# Fitting a nanobody to a sigma factor's helices

The surface this nanobody covers is mostly helical, with hydrophobic side chains lying among charged ones. It belongs to the C-terminal part of an ECF-subfamily RNA polymerase sigma-70 factor from Rikenellaceae. All structures here are computed, and every effect on binding is judged from those models rather than measured.

Target sequence: MLADNELVERVAKGSDASFAILHNRYRKKVLGYICMFIRRQDVAEDIAQDVFVKAYRSLVEGAYHDSGKFVPWLMRIARNMVIDYYRKDLPISIEENSAIEVKLRGMSTDDSPEKAIIRKQQDRCLRMLVDELPKEQREVVILRYYIGLSFKEIADFTDVSVNTALGRMRYAIINLKKRANVLERF

Starting nanobody: EVQLQASGGGLVQAGGSLRLSCAASGRISSNDPMAWFRQAPGKEREFVTAIFPEIGFTSYTDSVKGRFTISRDNAKNTVYLEMNSLKPEDTAVYYCATRDRGGFLDLLVGVGDLYWGQGTQVTVSS

Structure prediction before any mutation:
């Protein structure tokens, strides 16, 4: 499994195959983050596609500056597009897509392995519990355990102290345990 | 590949004490959460306790609070469950479980593709 830094370097040198690997690796995480804030699935998918279009352009144009920190950089693009959507400044891609979007569609795989089917049902059950959390707790859970940011990265991302981010996670776990006990079963 | 080895079960009189251990090997980080579950005969497996080292937090089910203590020895990659003031209701097969940090919700709820140890029998006589 090639490291993100190696793939990013190859994309900058013109490797569309390397970007396909990055896209397949992270598309689900990006979409999951956006869906936390945007209920309409079609809009969330359009924003996710726009995130990867911008990421691709930035990599090939040499605008990526955070060596070794691809995932936090990608998620910052996603967050900014969610914010822009709520400010009504975001150009939501309803329009016919550029050649870049056609490439990204060709890179994406929709047929996941059999393990994805089992995980999809489990993820749905767990997502219901997470969706009931207060916003700040929900965000920390998604960023830490679905997206994989460190608590230092989460603190920077959400403009709070590391101790605040840890506290939010502790209360999230308390709330999730209580809700899981009430649900008992699926 | 992760392997968990639970041990320390046995027969004990009510009011007694017992210490379970769960040794982990393979791709398990000292920051990964670990949990104990138990299953009494004819009942579903239930959450007992978990330790979350990355956030410095432990969680206990209400029926064991104040009697059970979970701890971790990072040098040995082993989690312990100290059980005091045991009651006949604590009789069960005890299992340890883990998942990477991305799967902590699976661990908390006790569903999904968790890494499970073999169980160890705890029997508390009246």

Numbering runs sequentially along each chain, with no antibody scheme. The binder's CDR2 loop lies against the target's F151 and the helix from L166 to I174, while CDR3 reaches toward Y145 and L126. A script picks the mutations, always in the binder, and each variant is built on and compared with the best design so far, called the template.

## F52L and L108P

Q: With F to L at position 52 and L to P at position 108, does the binder still hold the target as well?

A: No, its predicted hold is far weaker, and no reliable pose emerges. In the template, both residues rest on the target's I173, and L108 also meets K177. Leucine removes a ring and proline constrains the backbone, so either could disturb that packing.

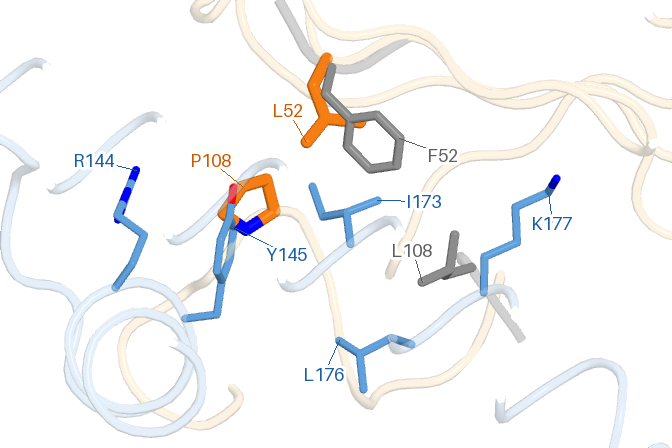
F52L and L108P laid onto the earlier pose near I173 and K177, with old side chains gray, new ones orange and target residues blue. Here and below, any dashes link polar atoms that lie close in one sampled model; the text goes by what most predictions agree on, which may be fewer bonds.

## I55F and V111Y

Q: Would I to F at position 55, plus V to Y at position 111, strengthen the grip?

A: No, the modelled grip weakens sharply, with no dependable placement. I55 nestles among the target's F151, L166, M169, R170 and I173, whereas V111 only grazes L126. A ring may crowd the snug site at 55, though the tyrosine could also be responsible.

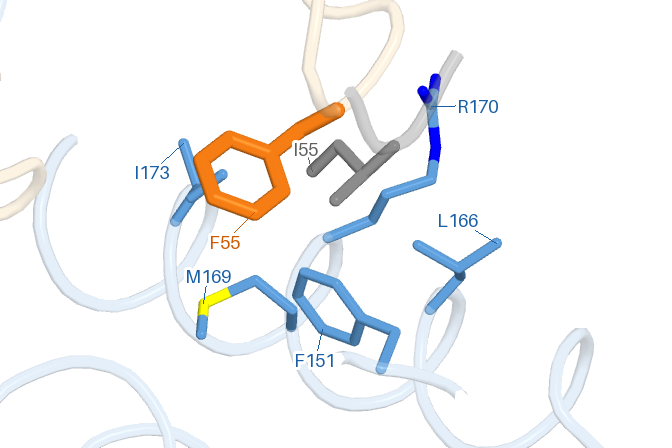
I55F among the target's F151, L166, M169, R170 and I173.

## V111L

Q: Is the variant with V to L at position 111 a stronger or weaker binder than the template?

A: Weaker, by prediction, and its pose is uncertain. Valine's faint contact with the target's L126 does not explain why one extra carbon should matter.

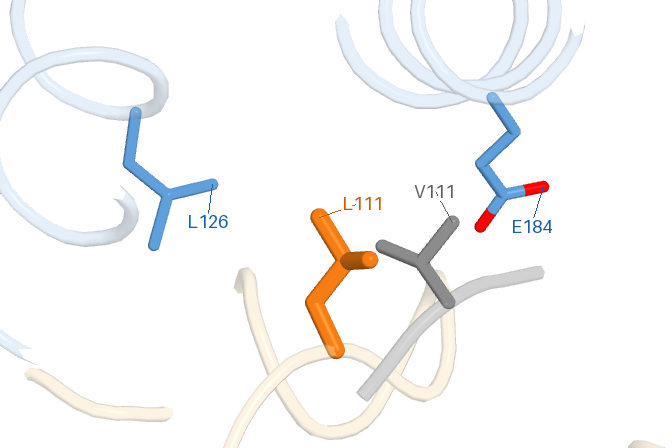
V111L near the target's L126 and E184.

## S59D

Q: After S to D at position 59, does the binder hold on as well?

A: Yes, about as well in the model, so the template stays. Aspartate could pair with the target's K177, but like serine it only brushes that lysine. Elsewhere, the binder's L105 loses contact with the target's L176.

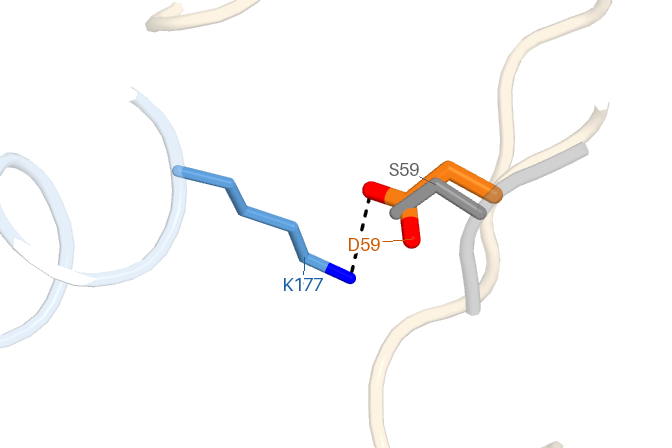
S59D beside the target's K177.

## E54Y and I55F

Q: Would E to Y at position 54 and I to F at position 55 tighten binding?

A: No, predicted binding falls steeply, leaving no trustworthy pose. E54 in the template forms a salt bridge with the target's R144 and leans on F151. Tyrosine cannot supply that charge, and two adjacent rings may be too bulky here.

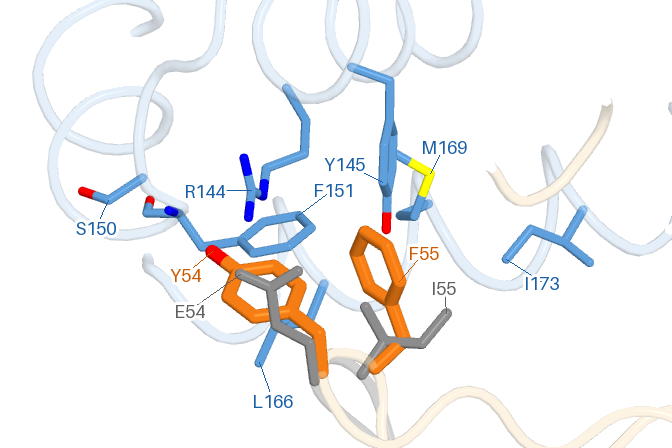
E54Y and I55F laid onto the earlier pose near the target's R144, F151 and M169.

## G102L and D106R

Q: Do G to L at position 102 and D to R at position 106 make a stronger or weaker binder?

A: Stronger in the prediction, and this becomes the template. G102 only skims the target's Y145, but leucine packs against Y146. D106 hardly reaches the target's L126, while arginine forms a salt bridge with D123 and lies against R119 despite their like charges.

The pose also shifts. The binder's V109 gains the target's L129, L176 and A180, while its F104 leaves Y145 and I173. New packing and a new charge pair plausibly help, but neither mutation can take the credit alone.

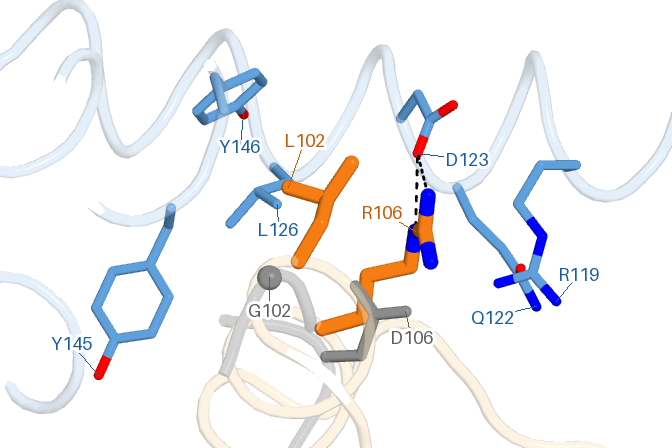
G102L and D106R with the target's R119, D123, Y145 and Y146.

## E54M and L105Y

Q: Does the hold survive E to M at position 54 and L to Y at position 105?

A: No, it is computed to be much poorer, with no convincing pose. Methionine gives up the salt bridge to the target's R144. L105, which now sits against the target's L126 and Y145, becomes larger and more polar. Either change could be costly.

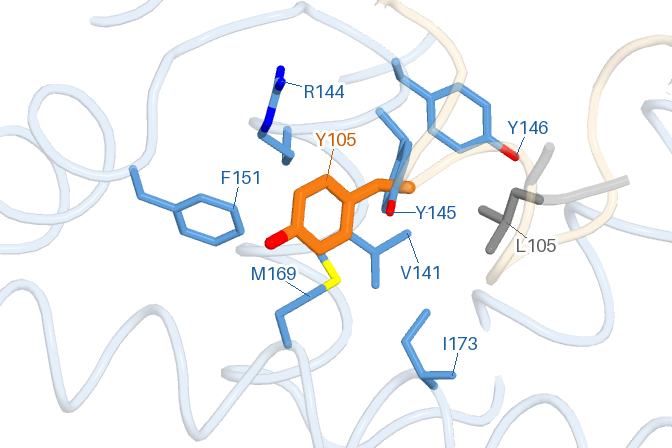
L105Y laid onto the earlier pose near the target's V141, Y145 and I173.

## V111T and G112L

Q: Would V to T at position 111 and G to L at position 112 improve the grip?

A: No, the predicted grip weakens. In this template, V111 packs on the target's C125 and makes a backbone hydrogen bond to Q122; threonine keeps only a slight touch on Q122. L112 reaches the target's I118 and Q122, more than glycine does, but the binder's F57 and L108 both lose I173. The new contacts apparently do not repay the losses.

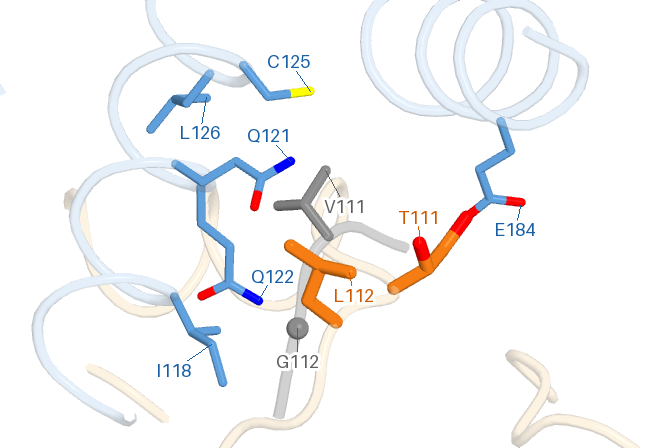
V111T and G112L near the target's I118, Q122 and C125.

## R101K

Q: Does R to K at position 101 give a stronger or weaker binder?

A: A stronger one, as modelled, and it is carried forward. Arginine lies against the target's Y145, while the smaller lysine sits near R144, another positive charge. That pairing should be unfavorable, so the contacts do not account for the gain.

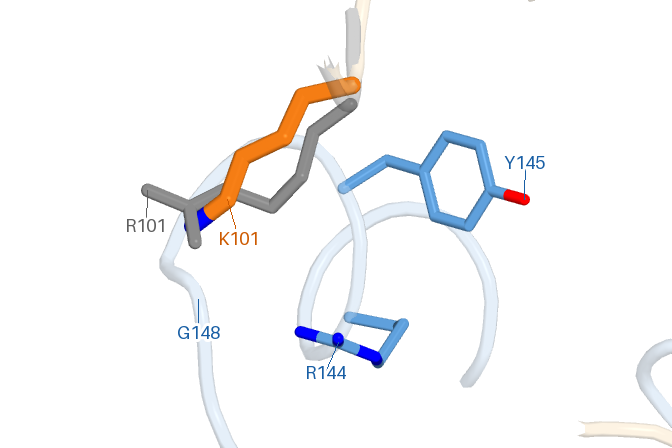
R101K beside the target's R144 and Y145.

## V111L on the current template

Q: With V to L at position 111 in this setting, does the binder hold on as well?

A: Yes, the predicted hold is about equal, and the template is unchanged. Leucine spreads across the target's Q122, C125 and L126, but lacks valine's backbone hydrogen bond to Q122, perhaps an even trade. The same mutation hurt the starting design, so its effect seems to depend on its surroundings.

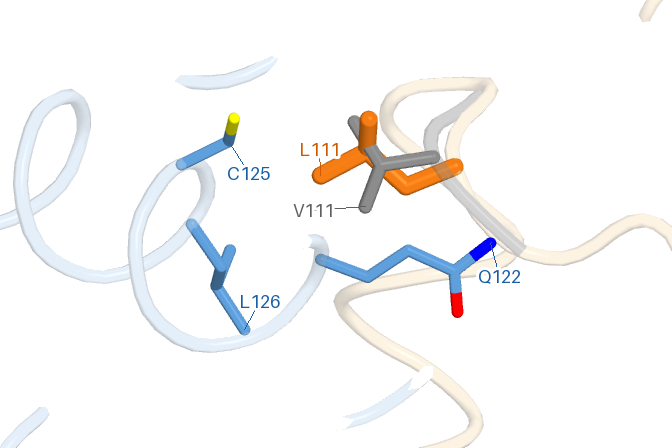
V111L against the target's Q122, C125 and L126.

## F57L and R106N

Q: Would F to L at position 57 and R to N at position 106 strengthen binding?

A: No, binding is expected to be far weaker, and the model finds no secure pose. F57 covers the target's R170, I173 and I174, and leucine offers less surface. Neutral asparagine cannot keep R106's salt bridge to the target's D123. This variant alone cannot separate the two effects.

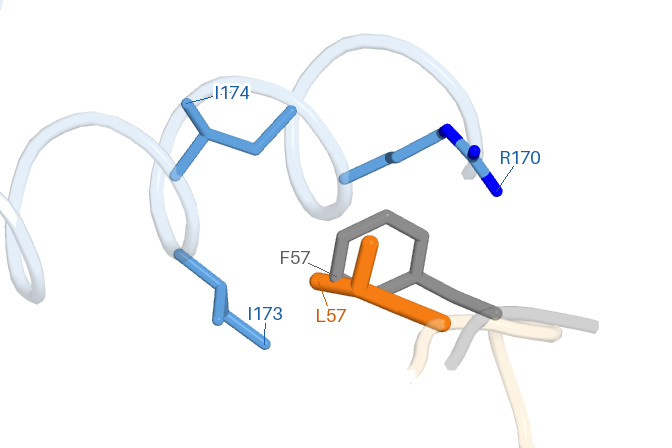
F57L near the target's R170, I173 and I174.

## F52L and L105F

Q: Is the binder stronger or weaker with F to L at position 52 and L to F at position 105?

A: Much weaker, by prediction, with no credible placement. One ring is removed from the target's I173 and another is added where L105 meets L126 and Y145. Both positions stay hydrophobic, which suggests that shape matters at one or both.

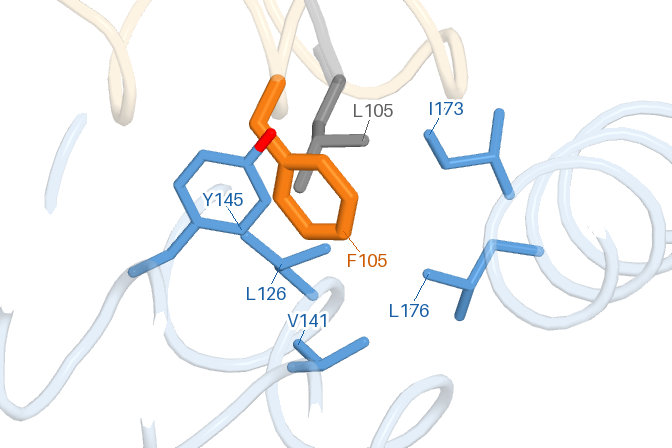
L105F near the target's L126, Y145 and I173.

## L108F and V111L

Q: Given L to F at position 108 and V to L at position 111, does the binder hold on as well?

A: Yes, and even better in the model, so both mutations enter the template. F108 keeps leucine's packing on the target's I173 and K177 and adds a backbone hydrogen bond to K177. L111 again exchanges valine's hydrogen bond for broader contact with the target's Q122, C125 and L126.

V111L alone made little difference on the same template, so the gain probably comes from F108, by itself or in concert with L111. Its flat ring may suit the hydrocarbon stretch of the target's lysine.

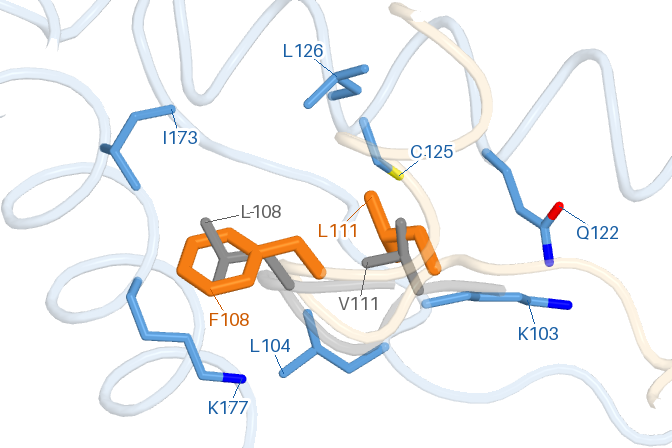
L108F and V111L with the target's Q122, C125, L126, I173 and K177.

## F57L

Q: Would F to L at position 57, on its own, firm up the grip?

A: No, predicted binding stays roughly where it was, and F57 is kept. Leucine covers the same target residues, R170, I173 and I174, although the binder's G112 loses a backbone hydrogen bond to Q122. This tolerance casts suspicion on R106N in the earlier pair, with the caveat that the template has changed.

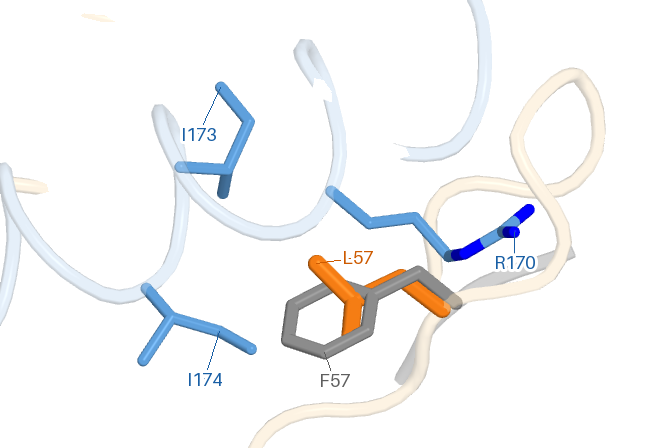
F57L against the target's R170, I173 and I174.

## I55V and F108E

Q: Do I to V at position 55 and F to E at position 108 leave the binder stronger or weaker?

A: Far weaker, as computed, and without a settled pose. Valine trims the side chain that fits among the target's F151, L166, M169 and R170. Glutamate might attract the target's K177, but it replaces a ring with a charge beside hydrophobic I173. Either could spoil the packing.

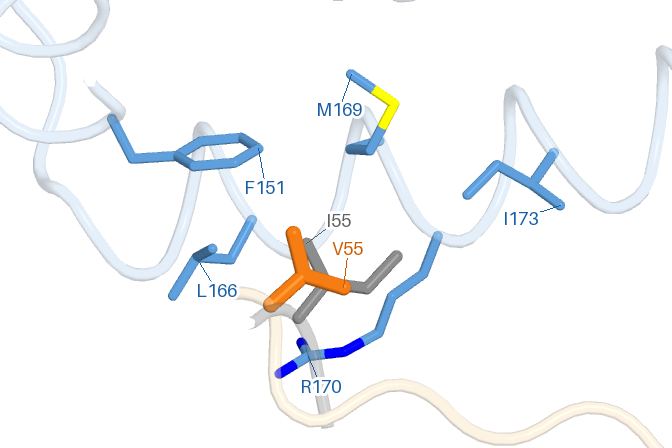
I55V among the target's F151, L166, M169 and R170.

## F57Y and F108D

Q: Does the binder keep its hold with F to Y at position 57 and F to D at position 108?

A: No, the modelled hold is much worse, and no clear pose is found. Tyrosine adds a hydroxyl near the target's R170, I173 and I174, while aspartate removes the ring from I173 and K177. Both variants with an acid at 108 fare badly, hinting that packing matters more than charge there, though each has a second mutation.

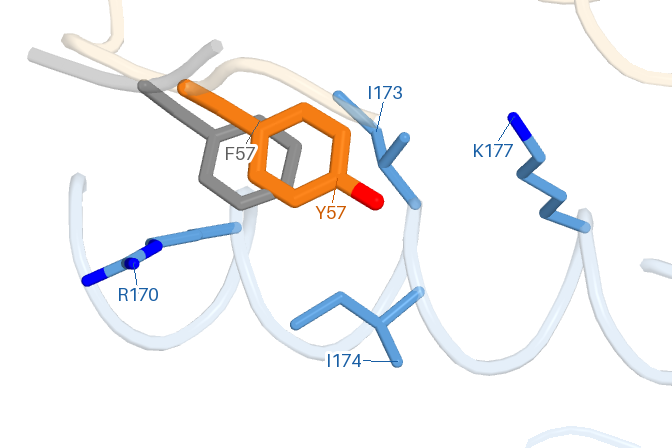
F57Y near the target's R170, I173, I174 and K177.

## I55A

Q: Would I to A at position 55 strengthen the grip?

A: No, it weakens the predicted grip. Isoleucine packs against the target's F151, L166, M169 and R170, with a backbone hydrogen bond to R170. Alanine only just reaches L166, M169 and I173, and probably leaves the site underfilled. The binder's R106 gains contact with the target's R119, apparently too little to compensate.

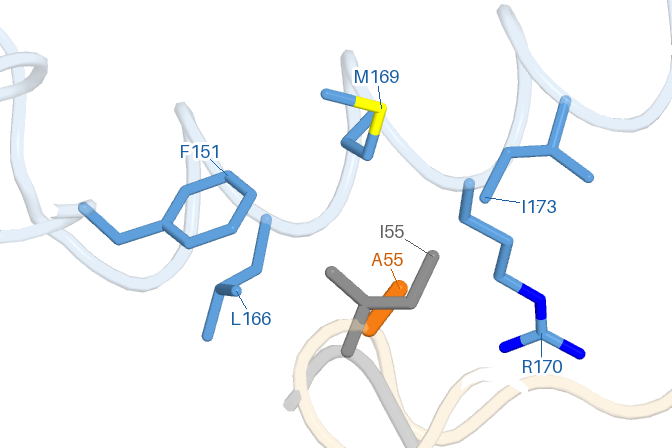
I55A among the target's F151, L166, M169, R170 and I173.

## F52S and G56T

Q: Is the variant with F to S at position 52 and G to T at position 56 stronger or weaker?

A: Weaker, according to the model. Serine gives up the target's I173 and merely grazes R144, while threonine loses glycine's light contact with R170. The pose shifts, bringing the binder's N31 to the target's R144 and S150, and its P53 to F151. Meanwhile, the binder's F47 leaves K177, and its I55 leaves F151 and L166. The new arrangement seems a poor exchange for that packing.

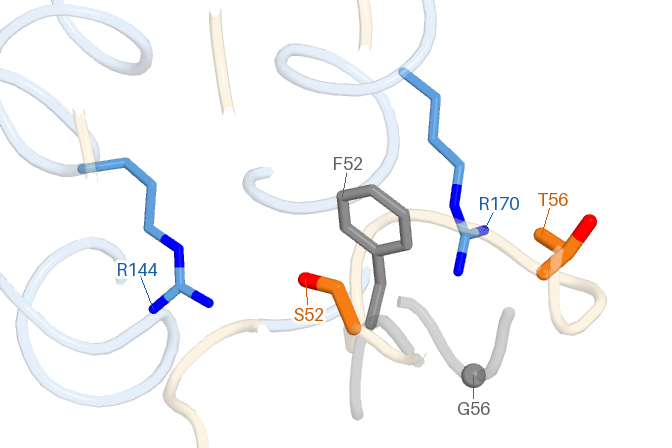
F52S and G56T near the target's R144 and R170, with the old binder laid onto the new pose.

## The resulting design

The best design carries R101K, G102L, D106R, L108F and V111L, all in CDR3. It is predicted to bind far better than the start, although confidence in its interface is only moderate.

Final sequence: EVQLQASGGGLVQAGGSLRLSCAASGRISSNDPMAWFRQAPGKEREFVTAIFPEIGFTSYTDSVKGRFTISRDNAKNTVYLEMNSLKPEDTAVYYCATRDKLGFLRLFVGLGDLYWGQGTQVTVSS

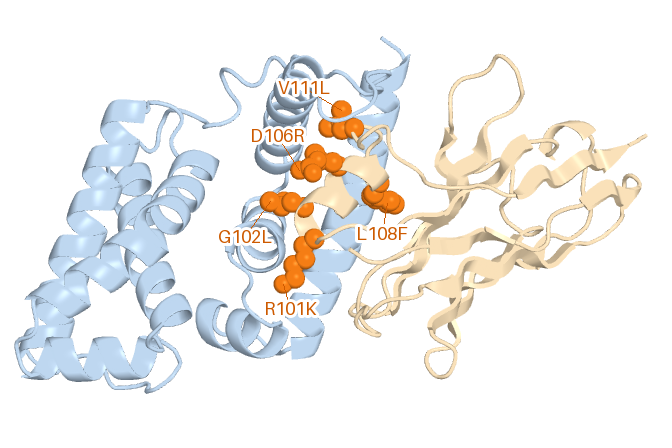
The final complex, with the target pale blue, the binder pale orange and side chains that differ from the start as orange spheres.

## What this target wants

The predictions favor well-fitted hydrophobic side chains around the target's I173. The binder's F52, F57 and F108 gather there, with framework residue F47 joining F108 on K177. Position 57 also accepts leucine, while position 55 does best with isoleucine filling the site by the target's F151, L166 and M169.

CDR3 supplies a second, aliphatic patch. L102 and L105 cover the target's Y145, Y146 and L126, V109 meets L129, L176 and A180, and leucine or valine at 111 rests on C125. The models also favor keeping two salt bridges, from the binder's E54 to the target's R144 and from its R106 to D123. Lysine is preferred over arginine at 101, for unclear reasons.

The clearest thing to avoid is shrinking position 55 to alanine. The predictions also caution against losing F52 or either salt bridge, adding rings at 55 or 105, and placing proline or an acid at 108, though those warnings all come from paired mutations.